Student: Which two sequences are we starting from?

Tutor: The target is the septum site-determining protein DivIVA, from Bacillota, and this is the sequence used, which may be only one domain of it: MAQKDVDFPIKFRGYDPEAVDDYLEDLDRSQARLEKQLASMQEEVTKLREENKILSHRISIHEKANEEIARLALKEASDLIEKAKRNANLILKESLDYVRTLSGEVEGFKEQAATFRASVQKMSQDLLDTIDNSEVYYLINEGSKSNDHASLMVDNDDMLKK
The binder is a 78-residue minibinder, and its starting sequence is: MDEEIEKELKKLKEKLEENKKLYDKLNKLVEKLKKNPDISDDIVKVFERIVEDFKNLIEVEKEFIKAFEEKVKTKKKK

Backbone model:
């Protein structure tokens, strides 16, 4: 609303035309400045939203890759423990069979064999506990992280429209 | 003198060495997990417990093979 676009009649007991024209010119400058600032802020919000969207996508990809690393690590650990369990059982079986063949009796050796078997069982049980805990953690954490990022984007958009 | 005893001991010790190699692989795997900040500390602790159990298994295997050797050599002397 430029001062040149409005033509006010001169009246007796009216305001000073020059003072009114100066005030309107100042208002026009202030309005133009605010409009430019608003446009700049809107552009910045658009850029930040786009950047936030890209970063959220990259975080999601990184989280999925790390979940897969944990799953592969658990599978590899399971394979290693099964191989170790087979080797331990072979040590146990072959030594007991040989002592029986040699002496016909394993007395005095049974306690060491029981301790050894207990160690194998403990390792196997701790692996099973790991598998169960991993699956629960995985399911809970995956759902929570994705939803939090989407929620933050919506609130800022609504504020700018006002 | 007793070539059969030494052959059987060699078989048992070979299996122990295989399990030591498997332990080294598992330990390296867990060290990788500890370096990843996105992996939960609770998960790492459970894997560390498994590594400790495996280390204990190797120590128990060593003692068991030693007990086997003593049992077999004592019996042969009689």
């Amino acid at each position: 609303m430029a001062q040149k676009d409005v033509d006010f009649p001169i009246k007796f007991r009216g305001y000073d035309p020059e003072a009114v024209d100066d005030y309107l010119e100042d208002l026009d400058r202030s309005q133009a400045r605010l409009e430019k600032q608003l446009a700049s802020m809107q552009e910045e919000v658009t850029k930040l939203r786009e950047e936030n969207k890209i970063l959220s996508h990259r975080i999601s990809i990184h989280e999925k890759a790390n979940e897969e690393i944990a799953r592969l690590a658990l599978k590899e650990a399971s394979d290693l423990i099964e191989k170790a369990k087979r080797n331990a059982n072979l040590i146990l079986k072959e030594s007991l069979d040989y002592v029986r063949t040699l002496s016909g009796e394993v007395e005095g050796f049974k306690e060491q064999a029981a301790t050894f078997r207990a160690s194998v069982q403990k390792m196997s049980q701790d692996l099973l506990d790991t598998i169960d805990n991993s699956e629960v953690y995985y399911l809970i954490n995956e759902g929570s992280k994705s939803n939090d990022h989407a929620s933050l984007m919506v609130d800022n958009d609504d504020m700018l429209k006002k | 003198m007793d070539e059969e005893i030494e052959k059987e001991l060699k078989k048992l010790k070979e299996k122990l060495e295989e399990n030591k190699k498997l332990y080294d692989k598992l330990n390296k795997l867990v060290e990788k997990l500890k370096k990843n900040p996105d992996i939960s500390d609770d998960i790492v602790k459970v894997f560390e417990r498994i590594v400790e159990d495996f280390k204990n298994l190797i120590e128990v295997e060593k003692e068991f093979i030693k007990a086997f050797e003593e049992k077999v050599k004592t019996k042969k002397k009689k």

Student: What does the site look like?

Tutor: It is mostly helical. Target residues such as A73, L80, I91, F109, F116 and M123 offer greasy surface, while N66, N87, K83 and E94 add polar or charged spots, and a loop runs from L102 to G108. The binder lays two helices against it, joined by a short loop. Every structure and every outcome we discuss comes from a prediction model; no assay has measured any of it. I'll call the best design so far the template, and each variant is compared with it.

Student: Does changing K to Y at position 15 and L to I at position 22, both on helix 1, render the binder less effective at binding the target?

Tutor: No, it is predicted to be more effective, so both mutations enter the template. K15 lies against target N87 and I91; Y15 lies against L90 and I91 instead. I22 keeps L22's contacts with target K83 and A84 and adds L80. A plausible reason is that an aromatic ring suits this greasy patch better than a charged lysine, but the two mutations came together, so neither can claim the gain.

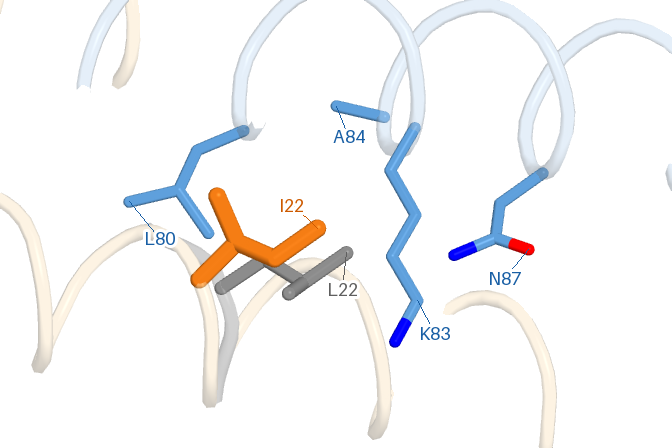
L to I at position 22, with the old side chain gray, the new one orange, and target residues L80, K83, A84 and N87 blue. The close-ups each come from a single predicted structure, whose polar contacts are dashed; the discussion ignores those that don't recur across predictions.

Student: Take E to L at position 8, L to I at position 16 and N to T at position 19, all on helix 1. Good idea or bad idea for binding?

Tutor: Bad idea; predicted binding drops. E8 sits near target E94, a like charge, and touches Y98; L8 keeps Y98 and removes the clash of charges. Position 16 only grazes I91 either way. The visible loss is at position 19: N19 hydrogen-bonds to target N87 and to the backbone of A84, and T19 does neither, keeping only a slight touch on N87. Those lost polar contacts may explain the drop, though the variant doesn't isolate them.

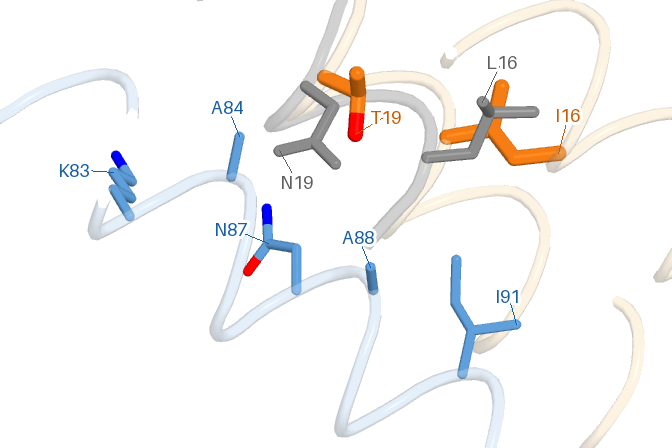
N to T at position 19 and L to I at position 16, shown with target residues K83, A84, N87, A88 and I91.

Student: Does N to Y at position 19, together with F to R at position 47 on helix 2, give better affinity than the template has?

Tutor: No, much poorer affinity is predicted. The model finds no placement it trusts, so there are no new contacts to read. What was at stake is clear: N19's hydrogen bonds to target N87 and A84, and F47's packing on A73 and L74. My inference is that a charged arginine is a poor replacement for a ring against greasy side chains, while the bulkier tyrosine may not fit where asparagine did. The blame can't be divided.

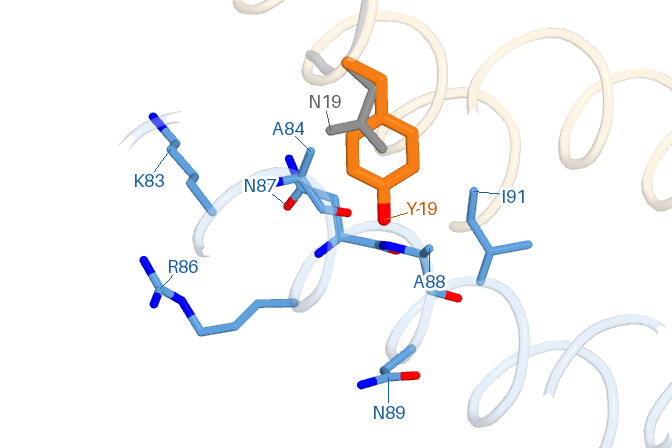
N to Y at position 19, laid onto the earlier design's pose beside target residues K83, A84, R86, N87, A88, N89 and I91.

Student: Does E to I at position 8 plus Y to D at position 15 make the binder less effective?

Tutor: Yes, far less effective, by prediction. I8 still touches target Y98 and no longer faces E94 with a like charge. D15 keeps I91 but loses L90, and N19 lets go of A84. A small, charged aspartate probably offers little to the greasy patch that Y15 covers, although the two mutations were made together.

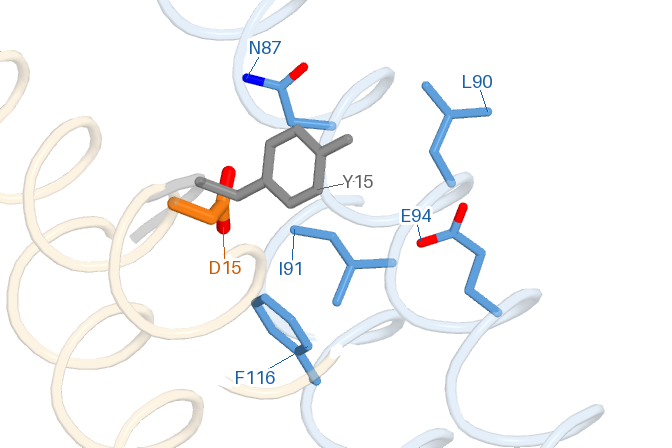
Y to D at position 15, shown with target residues N87, L90, I91, E94 and F116.

Student: F to D at position 47, L to E at position 57 and F to L at position 64, all on helix 2: good or bad for binding?

Tutor: Bad; predicted binding falls steeply, and the model can't place the variant with confidence. In the template, F47 packs on target A73 and L74, L57 on V120 and M123, and F64 on a broad pocket of I91, L92, S95, F109, Q112, A113 and F116. Two of the mutations put acids against greasy surface, which likely hurts, and the third trades a ring for a smaller side chain. Which matters most is unresolved.

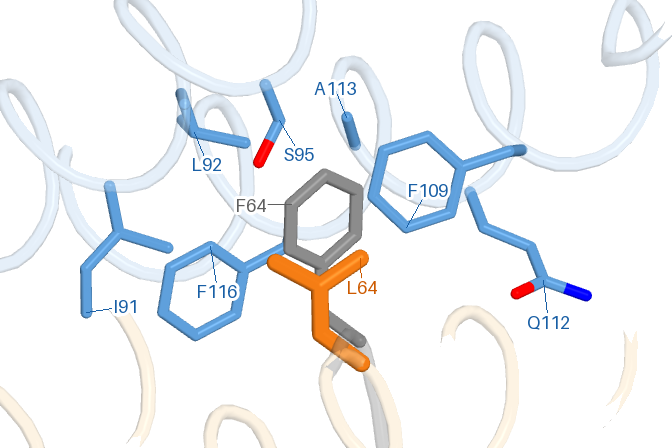
F to L at position 64, shown with target residues I91, L92, S95, F109, Q112, A113 and F116.

Student: Does the binder gain affinity from E to W at position 18 on helix 1 and F to Q at position 68 on helix 2?

Tutor: No, the predicted affinity is much poorer, again without a trustworthy pose. E18 hydrogen-bonds to target N87, and F68 packs on S95, Y98, V99 and F109. Glutamine is polar and lacks a ring, so it probably covers those last four less well. The tryptophan may contribute too; the pair can't be separated.

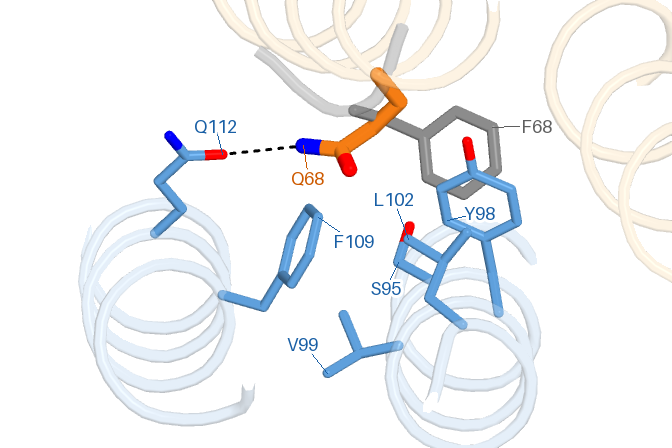
F to Q at position 68, shown with target residues S95, Y98, V99, L102, F109 and Q112.

Student: Next, N to Q at position 36 in the loop, with F to L at position 64 and I to G at position 65 on helix 2. Is the binder less effective for it?

Tutor: Yes, far less effective in the predictions, with no reliable pose. N36 makes only light contact with target N66 and I69, whereas F64 fills the I91 to F116 pocket and I65 packs on I91. Glycine has no side chain to pack with, so position 65 likely loses its hold on I91. This is the second poor showing for L64, but it had company both times.

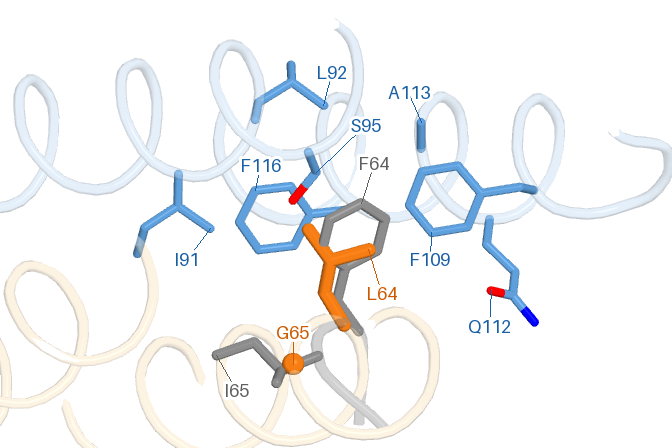
F to L at position 64 and I to G at position 65, shown with target residues I91, L92, S95, F109, Q112, A113 and F116.

Student: Y to E at position 15, R to N at position 49 and I to V at position 65: good idea or bad?

Tutor: Bad idea; binding is predicted to drop sharply, and the pose is lost. Y15 packs on target L90 and I91, I65 also packs on I91, and R49 on helix 2 only brushes T130. A charged glutamate probably suits the L90 and I91 patch poorly, as aspartate seemed to. Valine is a milder change, but nothing here clears it.

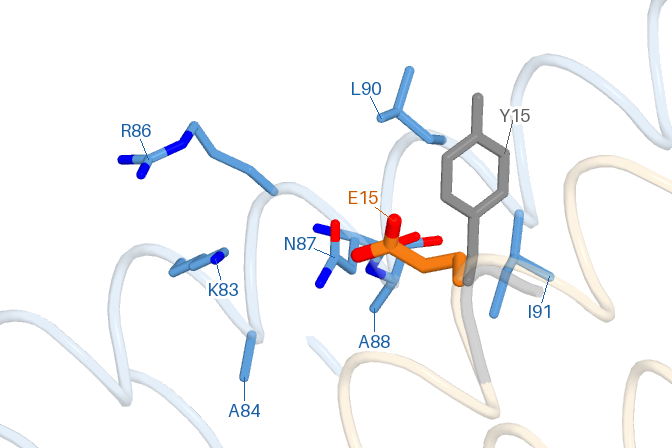
Y to E at position 15, laid onto the earlier design's pose beside target residues K83, A84, R86, N87, A88, L90 and I91.

Student: Does L to K at position 26 on helix 1, with N to S at position 36 in the loop, give better affinity than the template?

Tutor: No, much poorer affinity is expected. L26 packs on target A77 and L80. K26 keeps L80 and gains a salt bridge with E76, but gives up A77. S36 loses N36's light touch on N66 and I69, and E18 and N19 lose hydrogen bonds to the target further along helix 1. One inference is that a single salt bridge doesn't repay burying a charge among greasy neighbors, but the serine is a confounder.

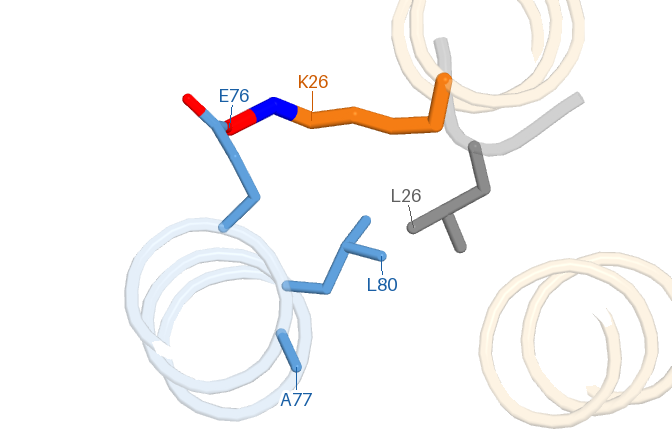
L to K at position 26, shown with target residues E76, A77 and L80.

Student: What about D to G at position 38 in the loop and R to K at position 49 on helix 2? Do they weaken the binder?

Tutor: No, the variant is predicted to be more effective, and both mutations join the template. Position 38 only grazes target N66 before and after. K49 packs on T130, which R49 barely reached, and nearby I39 picks up I69. These are small changes, and the contacts don't fully explain the gain or say which mutation brings it.

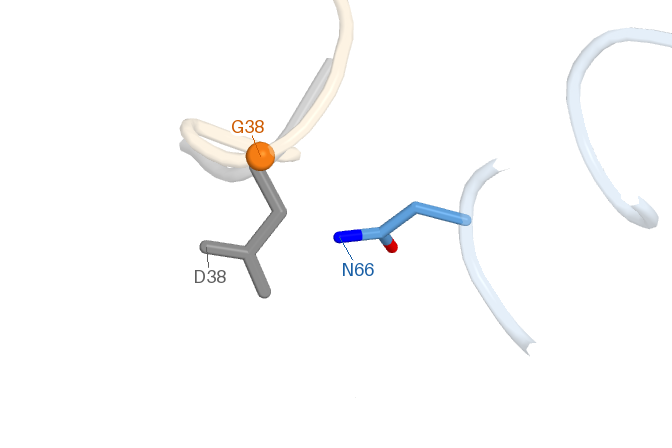
D to G at position 38, shown with target residue N66.

Student: F to N at position 47 and F to I at position 64: good or bad for binding?

Tutor: Bad; predicted binding collapses, and no pose can be trusted. F47 now packs on target A73, L74 and A77, and F64 still fills the pocket from I91 to F116. Asparagine is polar and isoleucine has no ring, so both probably cover their greasy partners less well. Both changed at once, so their shares are unknown.

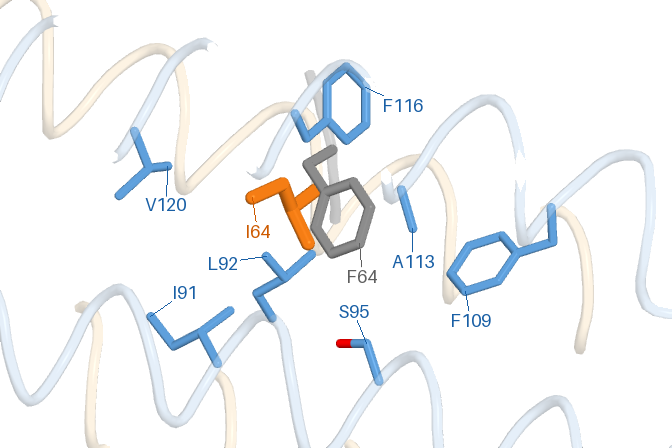
F to I at position 64, shown with target residues I91, L92, S95, F109, A113, F116 and V120.

Student: Does L to Y at position 33 on helix 1, alongside F to L at position 47, improve affinity over the template?

Tutor: No, it is predicted to be poorer, though not drastically. Y33 actually gains: it keeps target A73, adds I69 and hydrogen-bonds to E76. L47, however, loses L74 and only skims A73 and A77. The smaller, ringless side chain at 47 may cost more than the tyrosine brings, but that is an inference from a paired change.

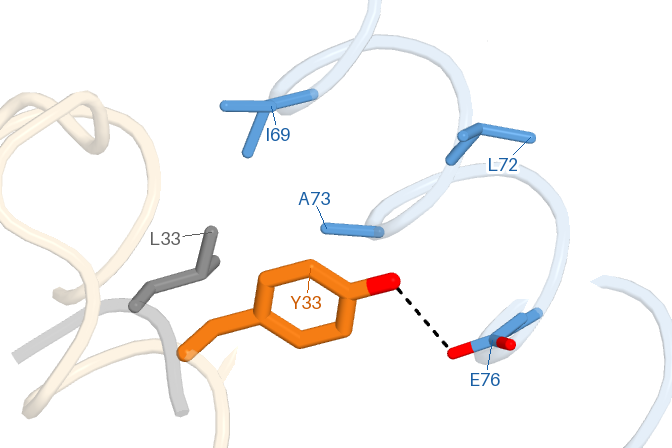
L to Y at position 33, shown with target residues I69, L72, A73 and E76.

Student: Do N to F at position 56 and E to L at position 61, both on helix 2, render the binder less effective?

Tutor: Yes, far less effective, the model predicts, and the pose is no longer reliable. N56 only brushes target M123, while E61 packs on I91 and F116. You might expect greasier side chains to help here. The contacts don't say why they don't, or which one is responsible.

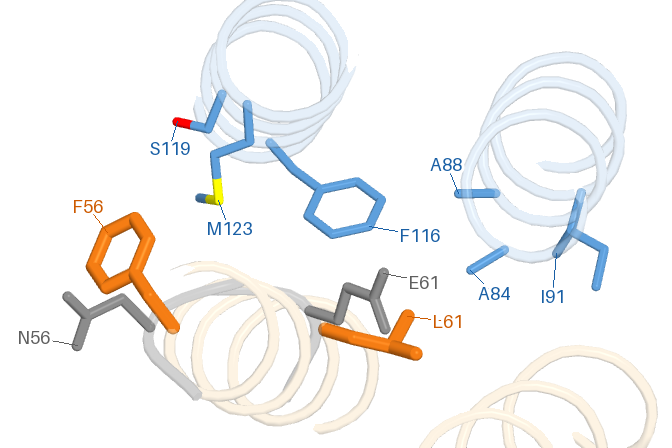
E to L at position 61 and N to F at position 56, shown with target residues A84, A88, I91, F116, S119 and M123.

Student: L to M at position 33, F to Y at position 64 and K to E at position 75 near the end of helix 2. Good idea or bad?

Tutor: Neither, really; predicted binding holds about steady, and the template stays unchanged. M33 still packs on target A73. Y64 keeps every pocket contact F64 had and adds a hydrogen bond to S95. E75 moves from S103 to E105, a like charge. Tyrosine keeps the ring, which may be why the pocket tolerates it, though one mutation could be masking another.

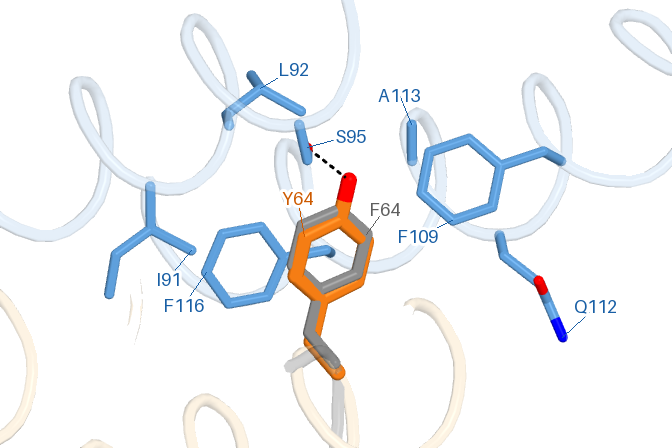
F to Y at position 64, shown with target residues I91, L92, S95, F109, Q112, A113 and F116.

Student: Does the trio of E to K at position 4, V to L at position 46 and L to F at position 57 give better affinity?

Tutor: Yes, better affinity is predicted, and all three are carried forward. Position 4, on helix 1, just grazes target Y98 either way. On helix 2, L46 keeps S134 and adds T130, while F57 keeps V120 and M123 and adds A84 and A88. The larger side chains at 46 and 57 plausibly cover more surface, but the gain belongs to the trio.

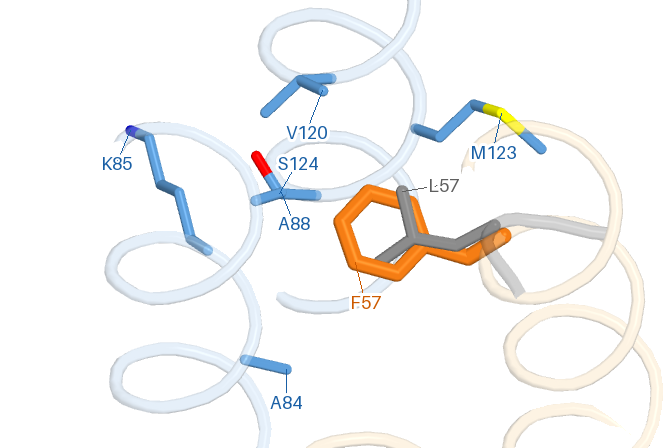
L to F at position 57, shown with target residues A84, K85, A88, V120, M123 and S124.

Student: Is the binder less effective with I to F at position 5, N to D at position 19 and L to I at position 29, all on helix 1?

Tutor: No, about equally effective by prediction, so the template stands. F5 still packs on target Y98 and I29 on E76. D19 loses the hydrogen bond to the A84 backbone but keeps the one to N87 and its packing on both residues. Aspartate is close to asparagine in size and still polar, which may be why it passes.

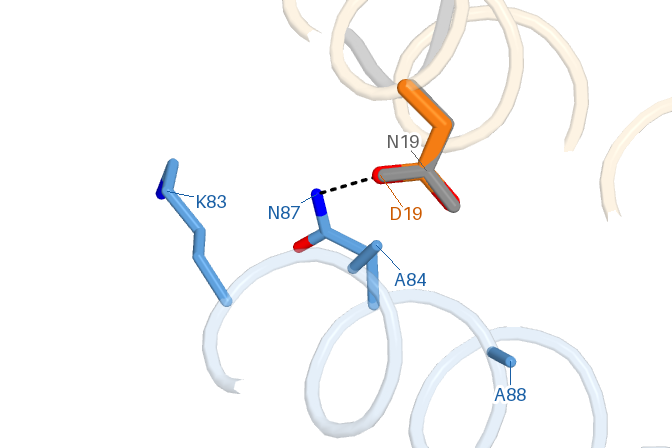
N to D at position 19, shown with target residues K83, A84, N87 and A88.

Student: I to F at position 5, E to I at position 8 and K to E at position 25, again on helix 1: good or bad?

Tutor: Neither; predicted binding is about level, and none is adopted. F5 and I8 both still pack on target Y98, and I8 ends the like-charge contact with E94. E25 keeps L80 but sets up a new like charge near E76. One relief and one new strain might cancel, though that is a guess. I8 also appeared in the far weaker variant with D15, so it isn't harmful in every setting.

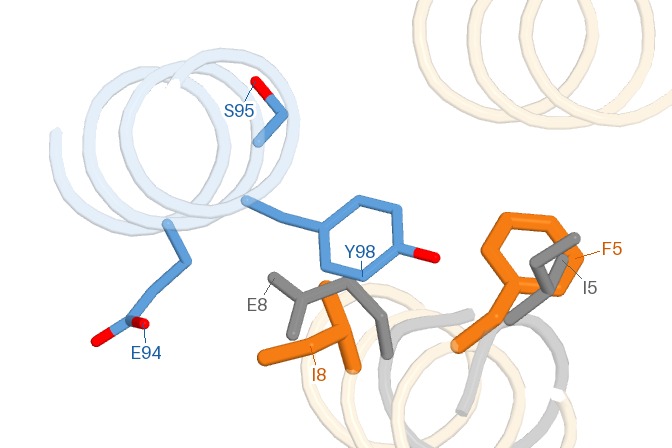
E to I at position 8 and I to F at position 5, shown with target residues E94, S95 and Y98.

Student: Does D to Y at position 42, I to M at position 50 and F to M at position 57, all on helix 2, beat the template on affinity?

Tutor: No, poorer affinity is predicted. Y42 gains target Y137, and M50 keeps I131 while adding A77, I81 and L127. M57, though, keeps only M123, losing A84, A88 and V120. The lost ring at 57 may outweigh the new contacts, but the variant doesn't isolate it.

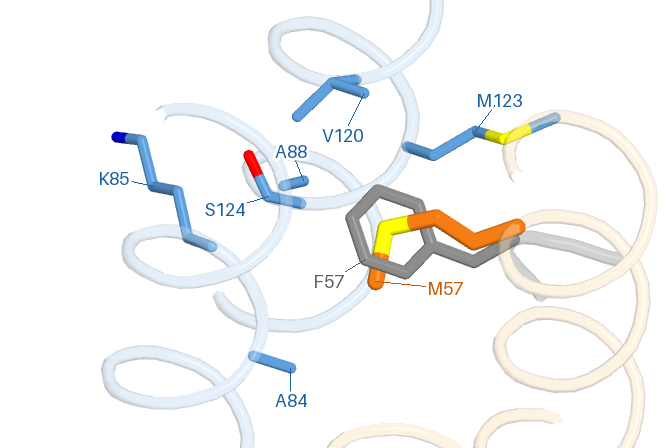
F to M at position 57, shown with target residues A84, K85, A88, V120, M123 and S124.

Student: So which design comes out best?

Tutor: The template as it stood after E4K, V46L and L57F, which also carries K15Y, L22I, D38G and R49K. It is predicted to bind far better than the starting design: MDEKIEKELKKLKEYLEENKKIYDKLNKLVEKLKKNPGISDDIVKLFEKIVEDFKNFIEVEKEFIKAFEEKVKTKKKK

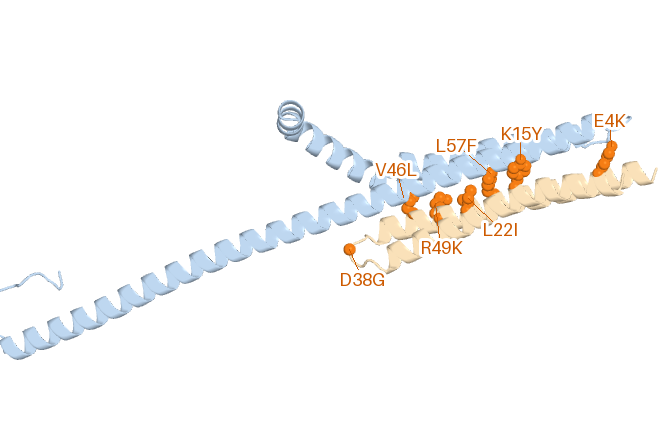
The whole final complex, with the target pale blue, the binder pale orange, and side chains that differ from the start as orange spheres.

Student: What does this target want from a binder, then?

Tutor: The predictions favor a greasy, ring-rich face on helix 2. F64 sits in the pocket of target I91, L92, S95, F109, A113 and F116; tyrosine held level there, while leucine and isoleucine appeared only in far weaker variants. F57 covers A84, A88, V120 and M123, and the variants with methionine or glutamate there fell behind. F47 covers A73, L74 and A77, and every variant replacing it did worse. F68 matters in the model too, against S95, Y98 and F109, though only glutamine was tried.

On helix 1, the predictions favor an aromatic at 15 against L90 and I91, not an acid, and a small polar residue at 19 for N87. Aspartate held level there, while threonine and tyrosine came in weaker variants. L26 is best left greasy. E61 is best left alone as well, although its case rests on one paired change.

Avoid putting charged or polar side chains against the greasy patches, and don't count on one new hydrogen bond or salt bridge to repay lost packing. Since every variant changed at least two positions, treat each of these as a strong hint, not a proven rule.